The binder covered a patch of the target, a ParB/Sulfiredoxin domain-containing protein from unclassified Candidatus Bathyarchaeota, made of strands and neighbouring loops and helices. There, tryptophan, methionine and isoleucine side chains lay among histidines and charged residues.

Target sequence: MCPDTSEGSDLTSSEVRVKLVDINELKGHERTDEVRLKALKDEIESDGILKKPIVVDEKTRVILDGHHRLEALRLLGCSKIPVNFVNYMSEKIGVKSMNKDLEITKPKVVEAALKGRPFPPKSTWHYITFSKIIRHISHIQRRVDIPLKDLKKRKPKPETQT

Starting sequence of the 69-residue minibinder: DIYEYIKKDLKKKFSGYVGGQKKFLKLFEKEYERLKKEYSSIEDFENALMDVKYDLIPAYKEYVKKLNQ

Predicted complex (target, then binder):
Amino acid sequence: MCPDTSEGSDLTSSEVRVKLVDINELKGHERTDEVRLKALKDEIESDGILKKPIVVDEKTRVILDGHHRLEALRLLGCSKIPVNFVNYMSEKIGVKSMNKDLEITKPKVVEAALKGRPFPPKSTWHYITFSKIIRHISHIQRRVDIPLKDLKKRKPKPETQT
Amino acid sequence: DIYEYIKKDLKKKFSGYVGGQKKFLKLFEKEYERLKKEYSSIEDFENALMDVKYDLIPAYKEYVKKLNQ
Repeated sequence: MCPDTSEGSDLTSSEVRVKLVDINELKGHERTDEVRLKALKDEIESDGILKKPIVVDEKTRVILDGHHRLEALRLLGCSKIPVNFVNYMSEKIGVKSMNKDLEITKPKVVEAALKGRPFPPKSTWHYITFSKIIRHISHIQRRVDIPLKDLKKRKPKPETQT
Repeated sequence: DIYEYIKKDLKKKFSGYVGGQKKFLKLFEKEYERLKKEYSSIEDFENALMDVKYDLIPAYKEYVKKLNQ
């Protein structure tokens, strides 16, 4: 099993903290797959909770992991999503191409997101290194089990409307 | 298919010694069957398989290195 979040974590503990963020502040670098998206949406709806946050670069707000979770929450009427912010520029974070026809680097991931030209689904695999061990970046995440009702905007109270 | 994608890449990386290639591809298949039962999320399962790939590649290199000693 992979190392826990306390072992060899040089990303800083403060950068791993979970925060609720407006979904519209985040930029994706990869398109979602419709079949996987529907399956995940149905699972989250049935659970009534979101079990794990997504991983986002703090500086650029680019999503590193969790494109399907973000879109699933949007389809379920949520406006907020729990996020683990990381420093993408850390040498401990890397990315591999899952598409032999695409050259994937961290600068290209950021460019794709910021220019609104995301890669096809299943193009990237983001990882973190702990000494000699490589693990998918999601290994930094802890369960949060946040109810979906807490991820939606509160409706205004029906008091007065001018 | 993620299994076939990784298996194809591993075949290339395990080239040069047929006995070693067969051994390490069988290890990958065994891990695939174990992980398939462990994960309900397809994304988590695929990420776990990639983790296995990145464990097996250096293990194979050490295996071949010892054979050449």

All structures and effects on binding were computed from a model's assessment of the interface, not measured. The binder's third helix supplied most contacts, with help from its first. Each mutant was made from, and compared with, the best design so far, called the working design.

## Mutant 1: E43A and D55E

In helix 3, Glu43 lay near the target's like-charged Asp65, and Asp55 formed a salt bridge with target Arg135. The predicted effect was strongly negative. The mutant could not be placed confidently on the target, leaving the cause unclear.

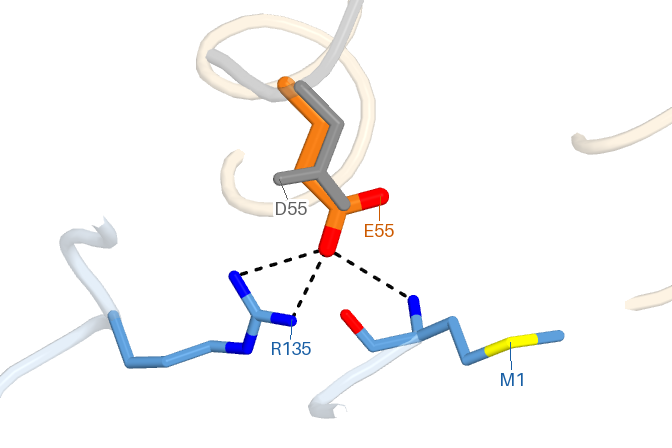
D55E beside target Arg135, with the old side chain gray, the new one orange and target residues blue. Dashes in these pictures mark polar contacts in a single prediction; only those that persist from model to model count as bonds in the text.

## Mutant 2: D9W and E46D

Asp9, in helix 1, had no lasting target contact, while Glu46, in helix 3, bridged the target's Arg36 and Lys122. Replacing them had a large negative predicted effect. Trp9 stayed off the target, and Asp46 paired only with Arg36, probably because aspartate is too short to reach both charges.

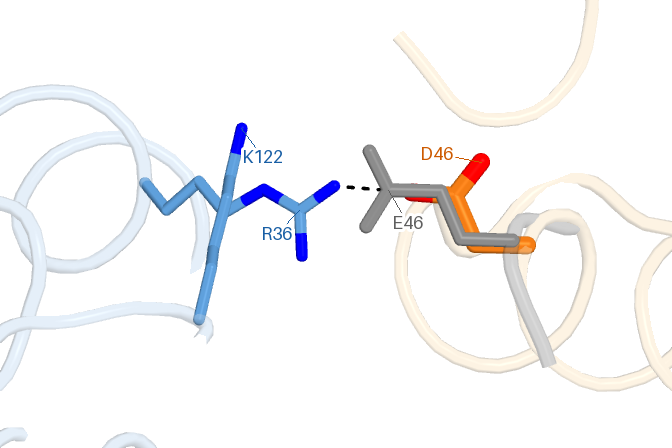
E46D with target Arg36 and Lys122.

## Mutant 3: E43K and D51E

Glu43 faced target Asp65. Asp51, also in helix 3, rested against target Arg135 and hydrogen-bonded to the target's His139 and His136 backbone. The predicted effect was neutral, and neither mutation was kept. Lys43 paired with Asp65 but approached the target's Arg36 and Arg69, perhaps trading one repulsion for another. Glu51 reached target Trp125 but lost the His139 bond.

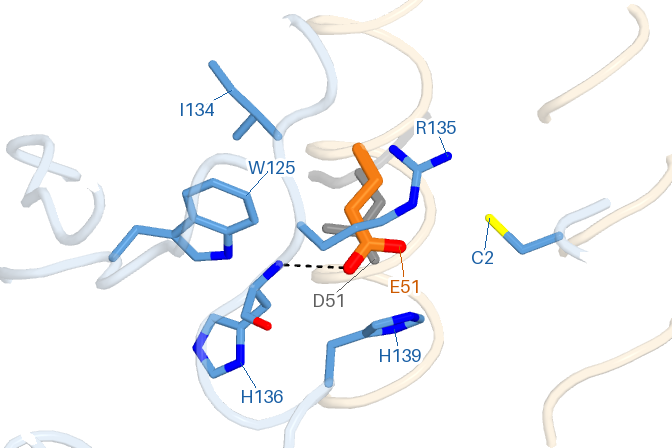
D51E among target Trp125, Arg135, His136 and His139.

## Mutant 4: M50Q and Y54F

From helix 3, Met50 covered the target's Met98 and Trp125, and Tyr54 its Lys96, Trp125 and Ile134. The prediction was sharply negative, and no reliable complex emerged. A polar amide may suit this greasy patch poorly, though the missing tyrosine hydroxyl could also be responsible.

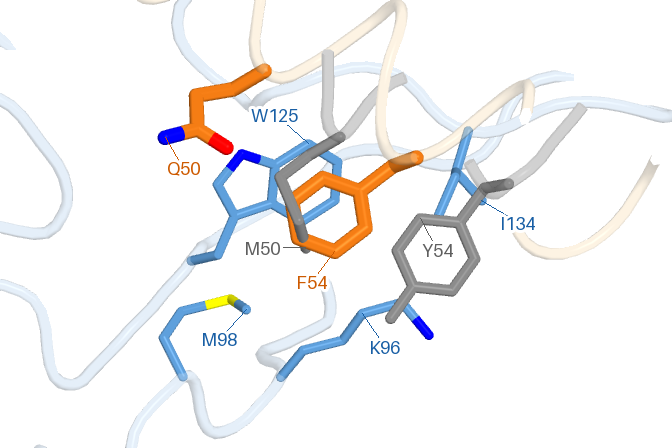
M50Q and Y54F with target Lys96, Met98, Trp125 and Ile134.

## Mutant 5: E46D and D51S

Both side chains were shortened: Glu46 had reached the target's Arg36 and Lys122, and Asp51 its Arg135, His136 and His139. A strongly negative effect was predicted. Asp46 again missed Lys122, and Ser51 only grazed target Trp125, Arg135 and His136, so both sites plausibly contributed.

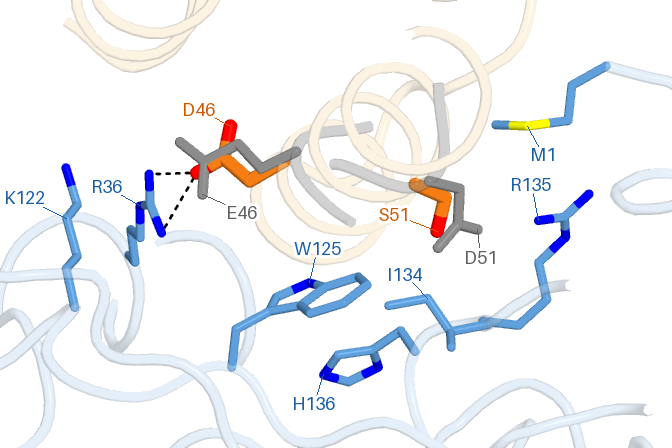
E46D and D51S with target Arg36, Lys122, Trp125, Arg135 and His136.

## Mutant 6: N47H and D55P

Asn47, in helix 3, hydrogen-bonded to target Trp125 and His136, while Asp55 paired with target Arg135. The computed effect was heavily negative, with no trustworthy binding arrangement. Proline can disrupt a helix, and histidine may not reproduce asparagine's bonds, but neither explanation was tested alone.

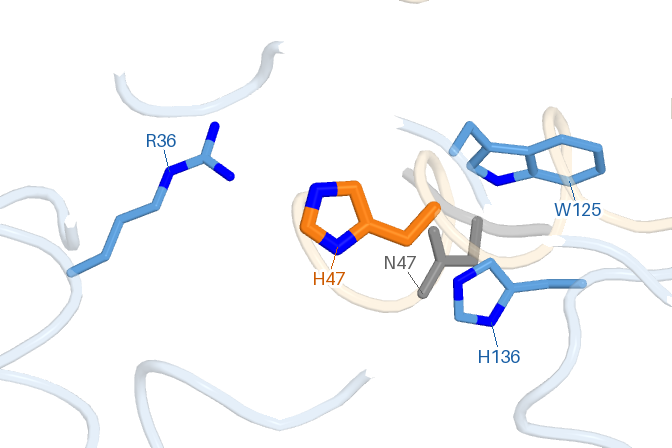
N47H, laid onto the working design's pose, with target Arg36, Trp125 and His136.

## Mutant 7: Y5N and Y54M

Tyr5, in helix 1, leaned on target Met98 and hydrogen-bonded to its backbone; Tyr54 lay against target Lys96, Trp125 and Ile134. Removing both rings had a strongly negative predicted effect. Asn5 lost steady contact, and Met54 settled against Met98 and Trp125. The binder shifted, gaining contacts around the start of helix 3 but losing Asn47's hydrogen bonds and that from Asp51 to target His139. The rings may have helped hold it in register.

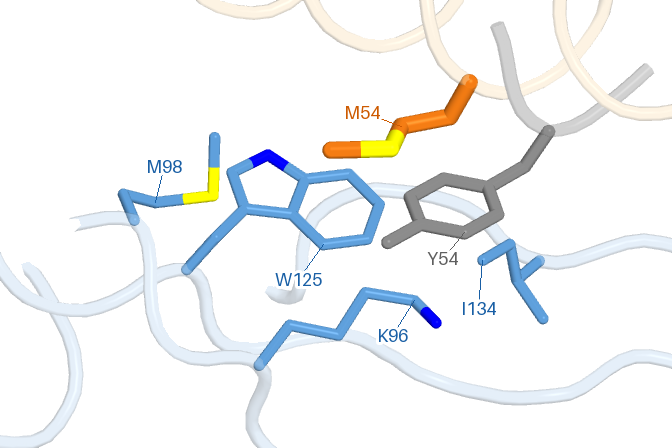
Y54M with target Lys96, Met98, Trp125 and Ile134.

## Mutant 8: Y5W and E43K

Tyr5 touched target Met98, and Glu43 sat near target Asp65. Here the predicted effect was negative. Trp5 kept the packing without the hydrogen bond. Lys43 paired with Asp65 but pressed against target Arg36, which lost its salt bridge to binder Glu46. That disturbance, or tryptophan's bulk, could explain the result.

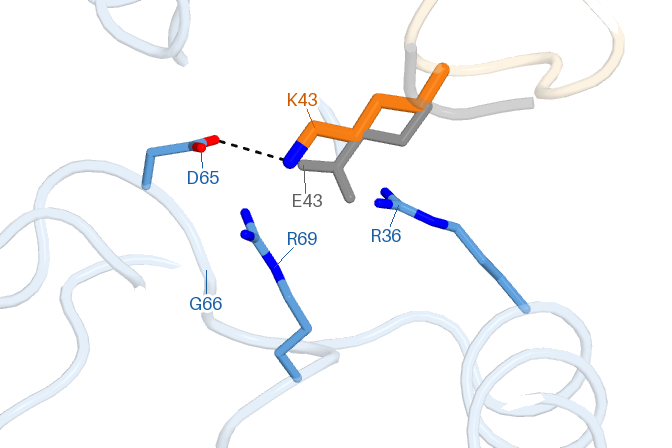
E43K with target Arg36, Asp65 and Arg69.

## Mutant 9: I2A and N47E

Ile2, in helix 1, only brushed target Met98, whereas Asn47 bonded to target Trp125 and His136. The pair proved strongly negative in the prediction, and the binder's position was uncertain. Position 47 seemed the likelier cause, since glutamate adds charge and lacks the amide's hydrogen-bond donor.

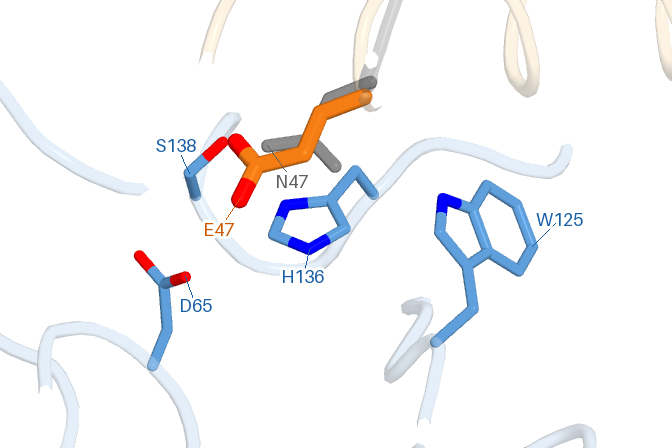
N47E with target Asp65, Trp125, His136 and Ser138.

## Mutant 10: E46D and Y54F

Glu46 linked the target's Arg36 and Lys122, and Tyr54 met its Lys96, Trp125 and Ile134. The predicted effect was negative by a wide margin. Asp46 lost Lys122, Phe54 lost Ile134, and binder Asn47 lost its bond to Trp125. New packing between binder Ile42 and target Ala39 apparently could not compensate.

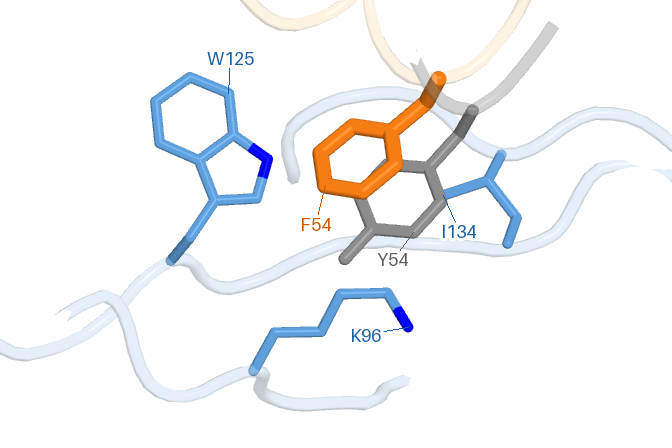
Y54F with target Lys96, Trp125 and Ile134.

## Mutant 11: E43F and D55E

Glu43 neighboured target Asp65, and Asp55 paired with target Arg135. These mutations gave a negative predicted effect. Phe43 nestled against target Arg36, Leu40 and His68, and Glu55 kept the salt bridge while adding packing. However, binder Asn47 lost its bond to target Trp125, suggesting that the added bulk disturbed the central fit.

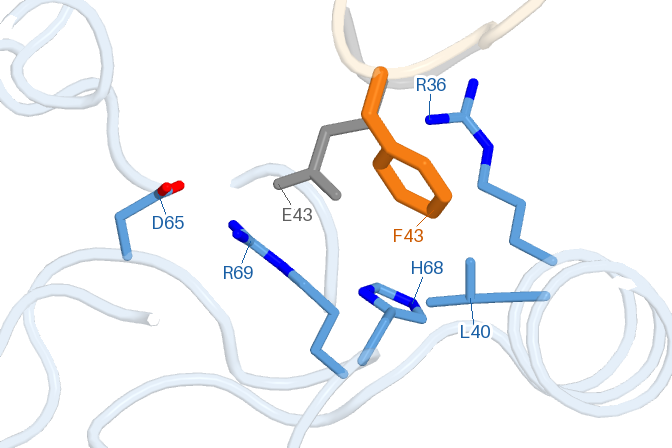
E43F with target Arg36, Leu40, Asp65 and His68.

## Mutant 12: Y5F and K7Y

In helix 1, Tyr5 lay on target Met98 and bonded to its backbone, while Lys7 had no regular target partner. The predicted effect was positive, and this mutant became the working design. Phe5 retained only the packing, and Tyr7 stayed off the target. The hydrogen bond thus appeared dispensable, but the contacts did not explain the gain or assign it to either mutation.

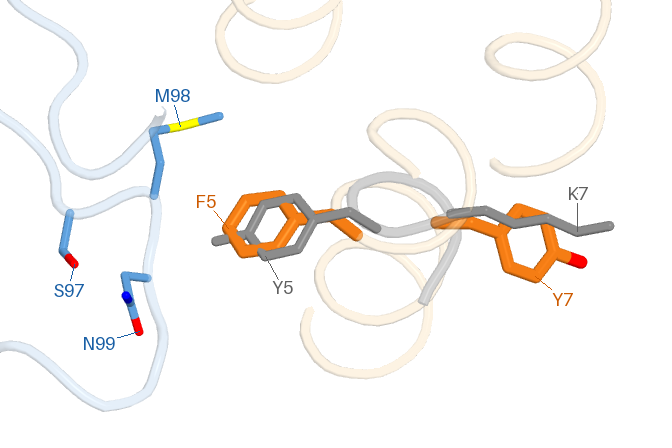
Y5F and K7Y with target Ser97, Met98 and Asn99.

## Mutant 13: F5E and D51S

Phe5 rested on target Met98, and Asp51 engaged target Arg135, His136 and His139. The computed effect was large and negative. Glu5 left Met98, as might be expected of a charge facing a hydrophobic partner. Ser51 touched target Trp125 and Arg135 and kept the His136 backbone bond, but missed His139, which may also have mattered.

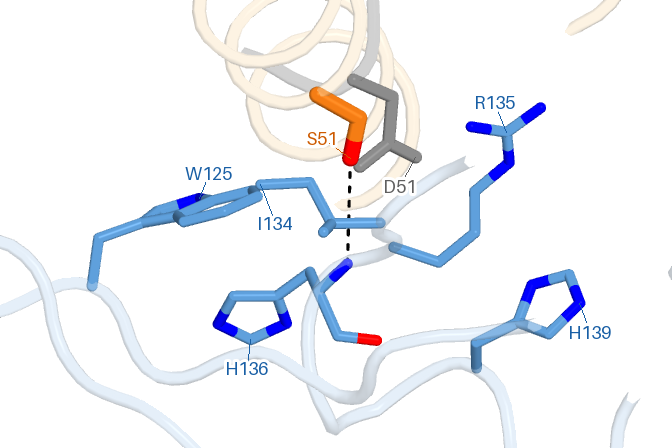
D51S with target Trp125, Arg135, His136 and His139.

## Mutant 14: F5Y and Y54F

Phe5, against target Met98, gained a hydroxyl, while Tyr54, against target Lys96, Trp125 and Ile134, lost one. The exchange had a strongly negative predicted effect. Tyr5 touched Met98 without regaining its hydrogen bond, and Phe54 again lost Ile134. Every mutant carrying Y54F had fared badly, suggesting that this hydroxyl helps seat the ring, although the mutation was never isolated.

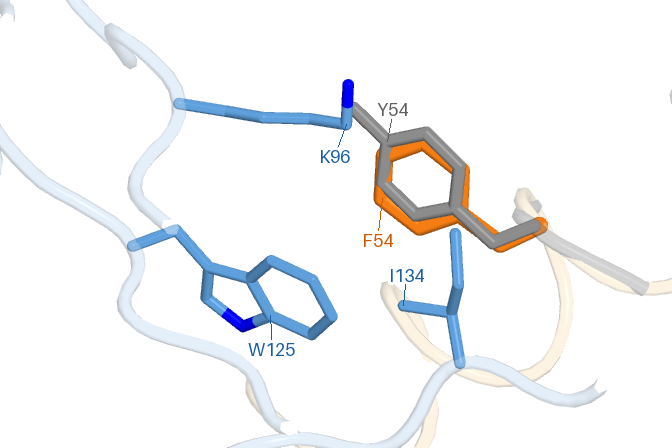
Y54F beside target Lys96, Trp125 and Ile134.

## Mutant 15: K13L and D51E

Lys13, in helix 1, made no persistent target contact; Asp51 met target Arg135, His136 and His139. A positive effect was predicted, and both mutations joined the working design. Leu13 remained outside the interface, while Glu51 kept aspartate's contacts and added packing against target Trp125 and His139. Longer reach may have helped, but D51E had lost the His139 bond in the neutral mutant 3, so context or Leu13 may have mattered too.

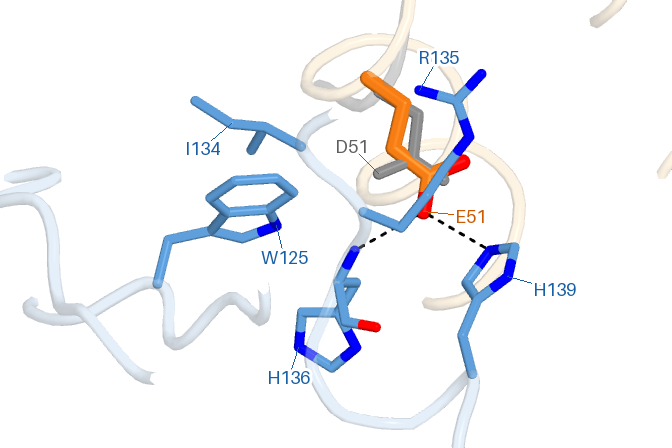
D51E with target Trp125, Ile134, Arg135, His136 and His139.

## Mutant 16: S41T and E46D

Ser41, in a binder loop, had no stable target contact, while Glu46 bridged target Arg36 and Lys122. The predicted effect was negative, so the working design stood. Thr41 only skimmed the target's own Glu43. Asp46 once more lacked the Lys122 bridge, the probable cost shared by every E46D mutant.

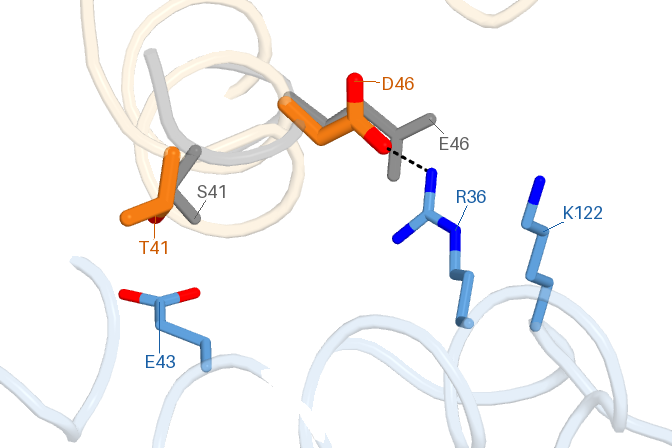
S41T and E46D with target Arg36, Glu43 and Lys122.

## What the target asked of a binder

Mutant 15, carrying Y5F, K7Y, K13L and D51E, was the best design overall, with a confidently modelled interface and better predicted binding than the start.

Final sequence: DIYEFIYKDLKKLFSGYVGGQKKFLKLFEKEYERLKKEYSSIEDFENALMEVKYDLIPAYKEYVKKLNQ

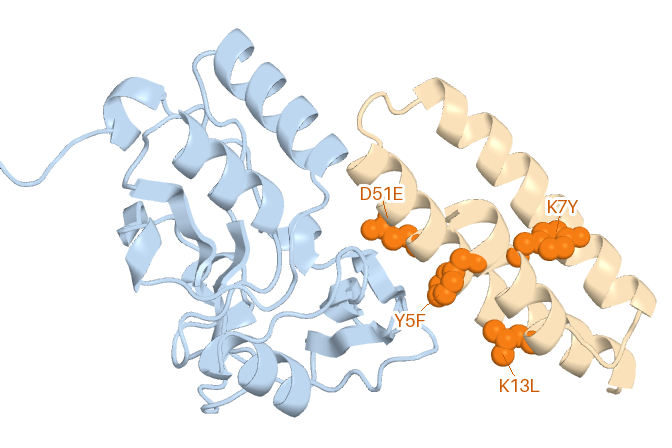
The final complex, with the target pale blue, the binder pale orange and side chains that differ from the start as orange spheres.

Because mutations came in pairs, preferences at single positions remained inferences. Along binder helix 3, the predictions favored a glutamate at 46, long enough to reach target Arg36 and Lys122, and an asparagine at 47, bonding to target Trp125 and His136. They favored methionine at 50 and tyrosine at 54 over the hydrophobic patch around Trp125, and an acid at 51, glutamate in the best design, reaching target His136 and His139. Binder Ile42 and Asp55 flanked this core against target Arg36 and Arg135, while helix 1 did best with phenylalanine at 5 on target Met98.

The predictions disfavored shortening the acid at 46, serine at 51, replacing Asn47 or Tyr54, asparagine or glutamate at 5, and possibly glutamine at 50 or proline at 55. Extra contacts from position 43 brought no predicted gain in mutants that also lost established bonds at the centre of the interface.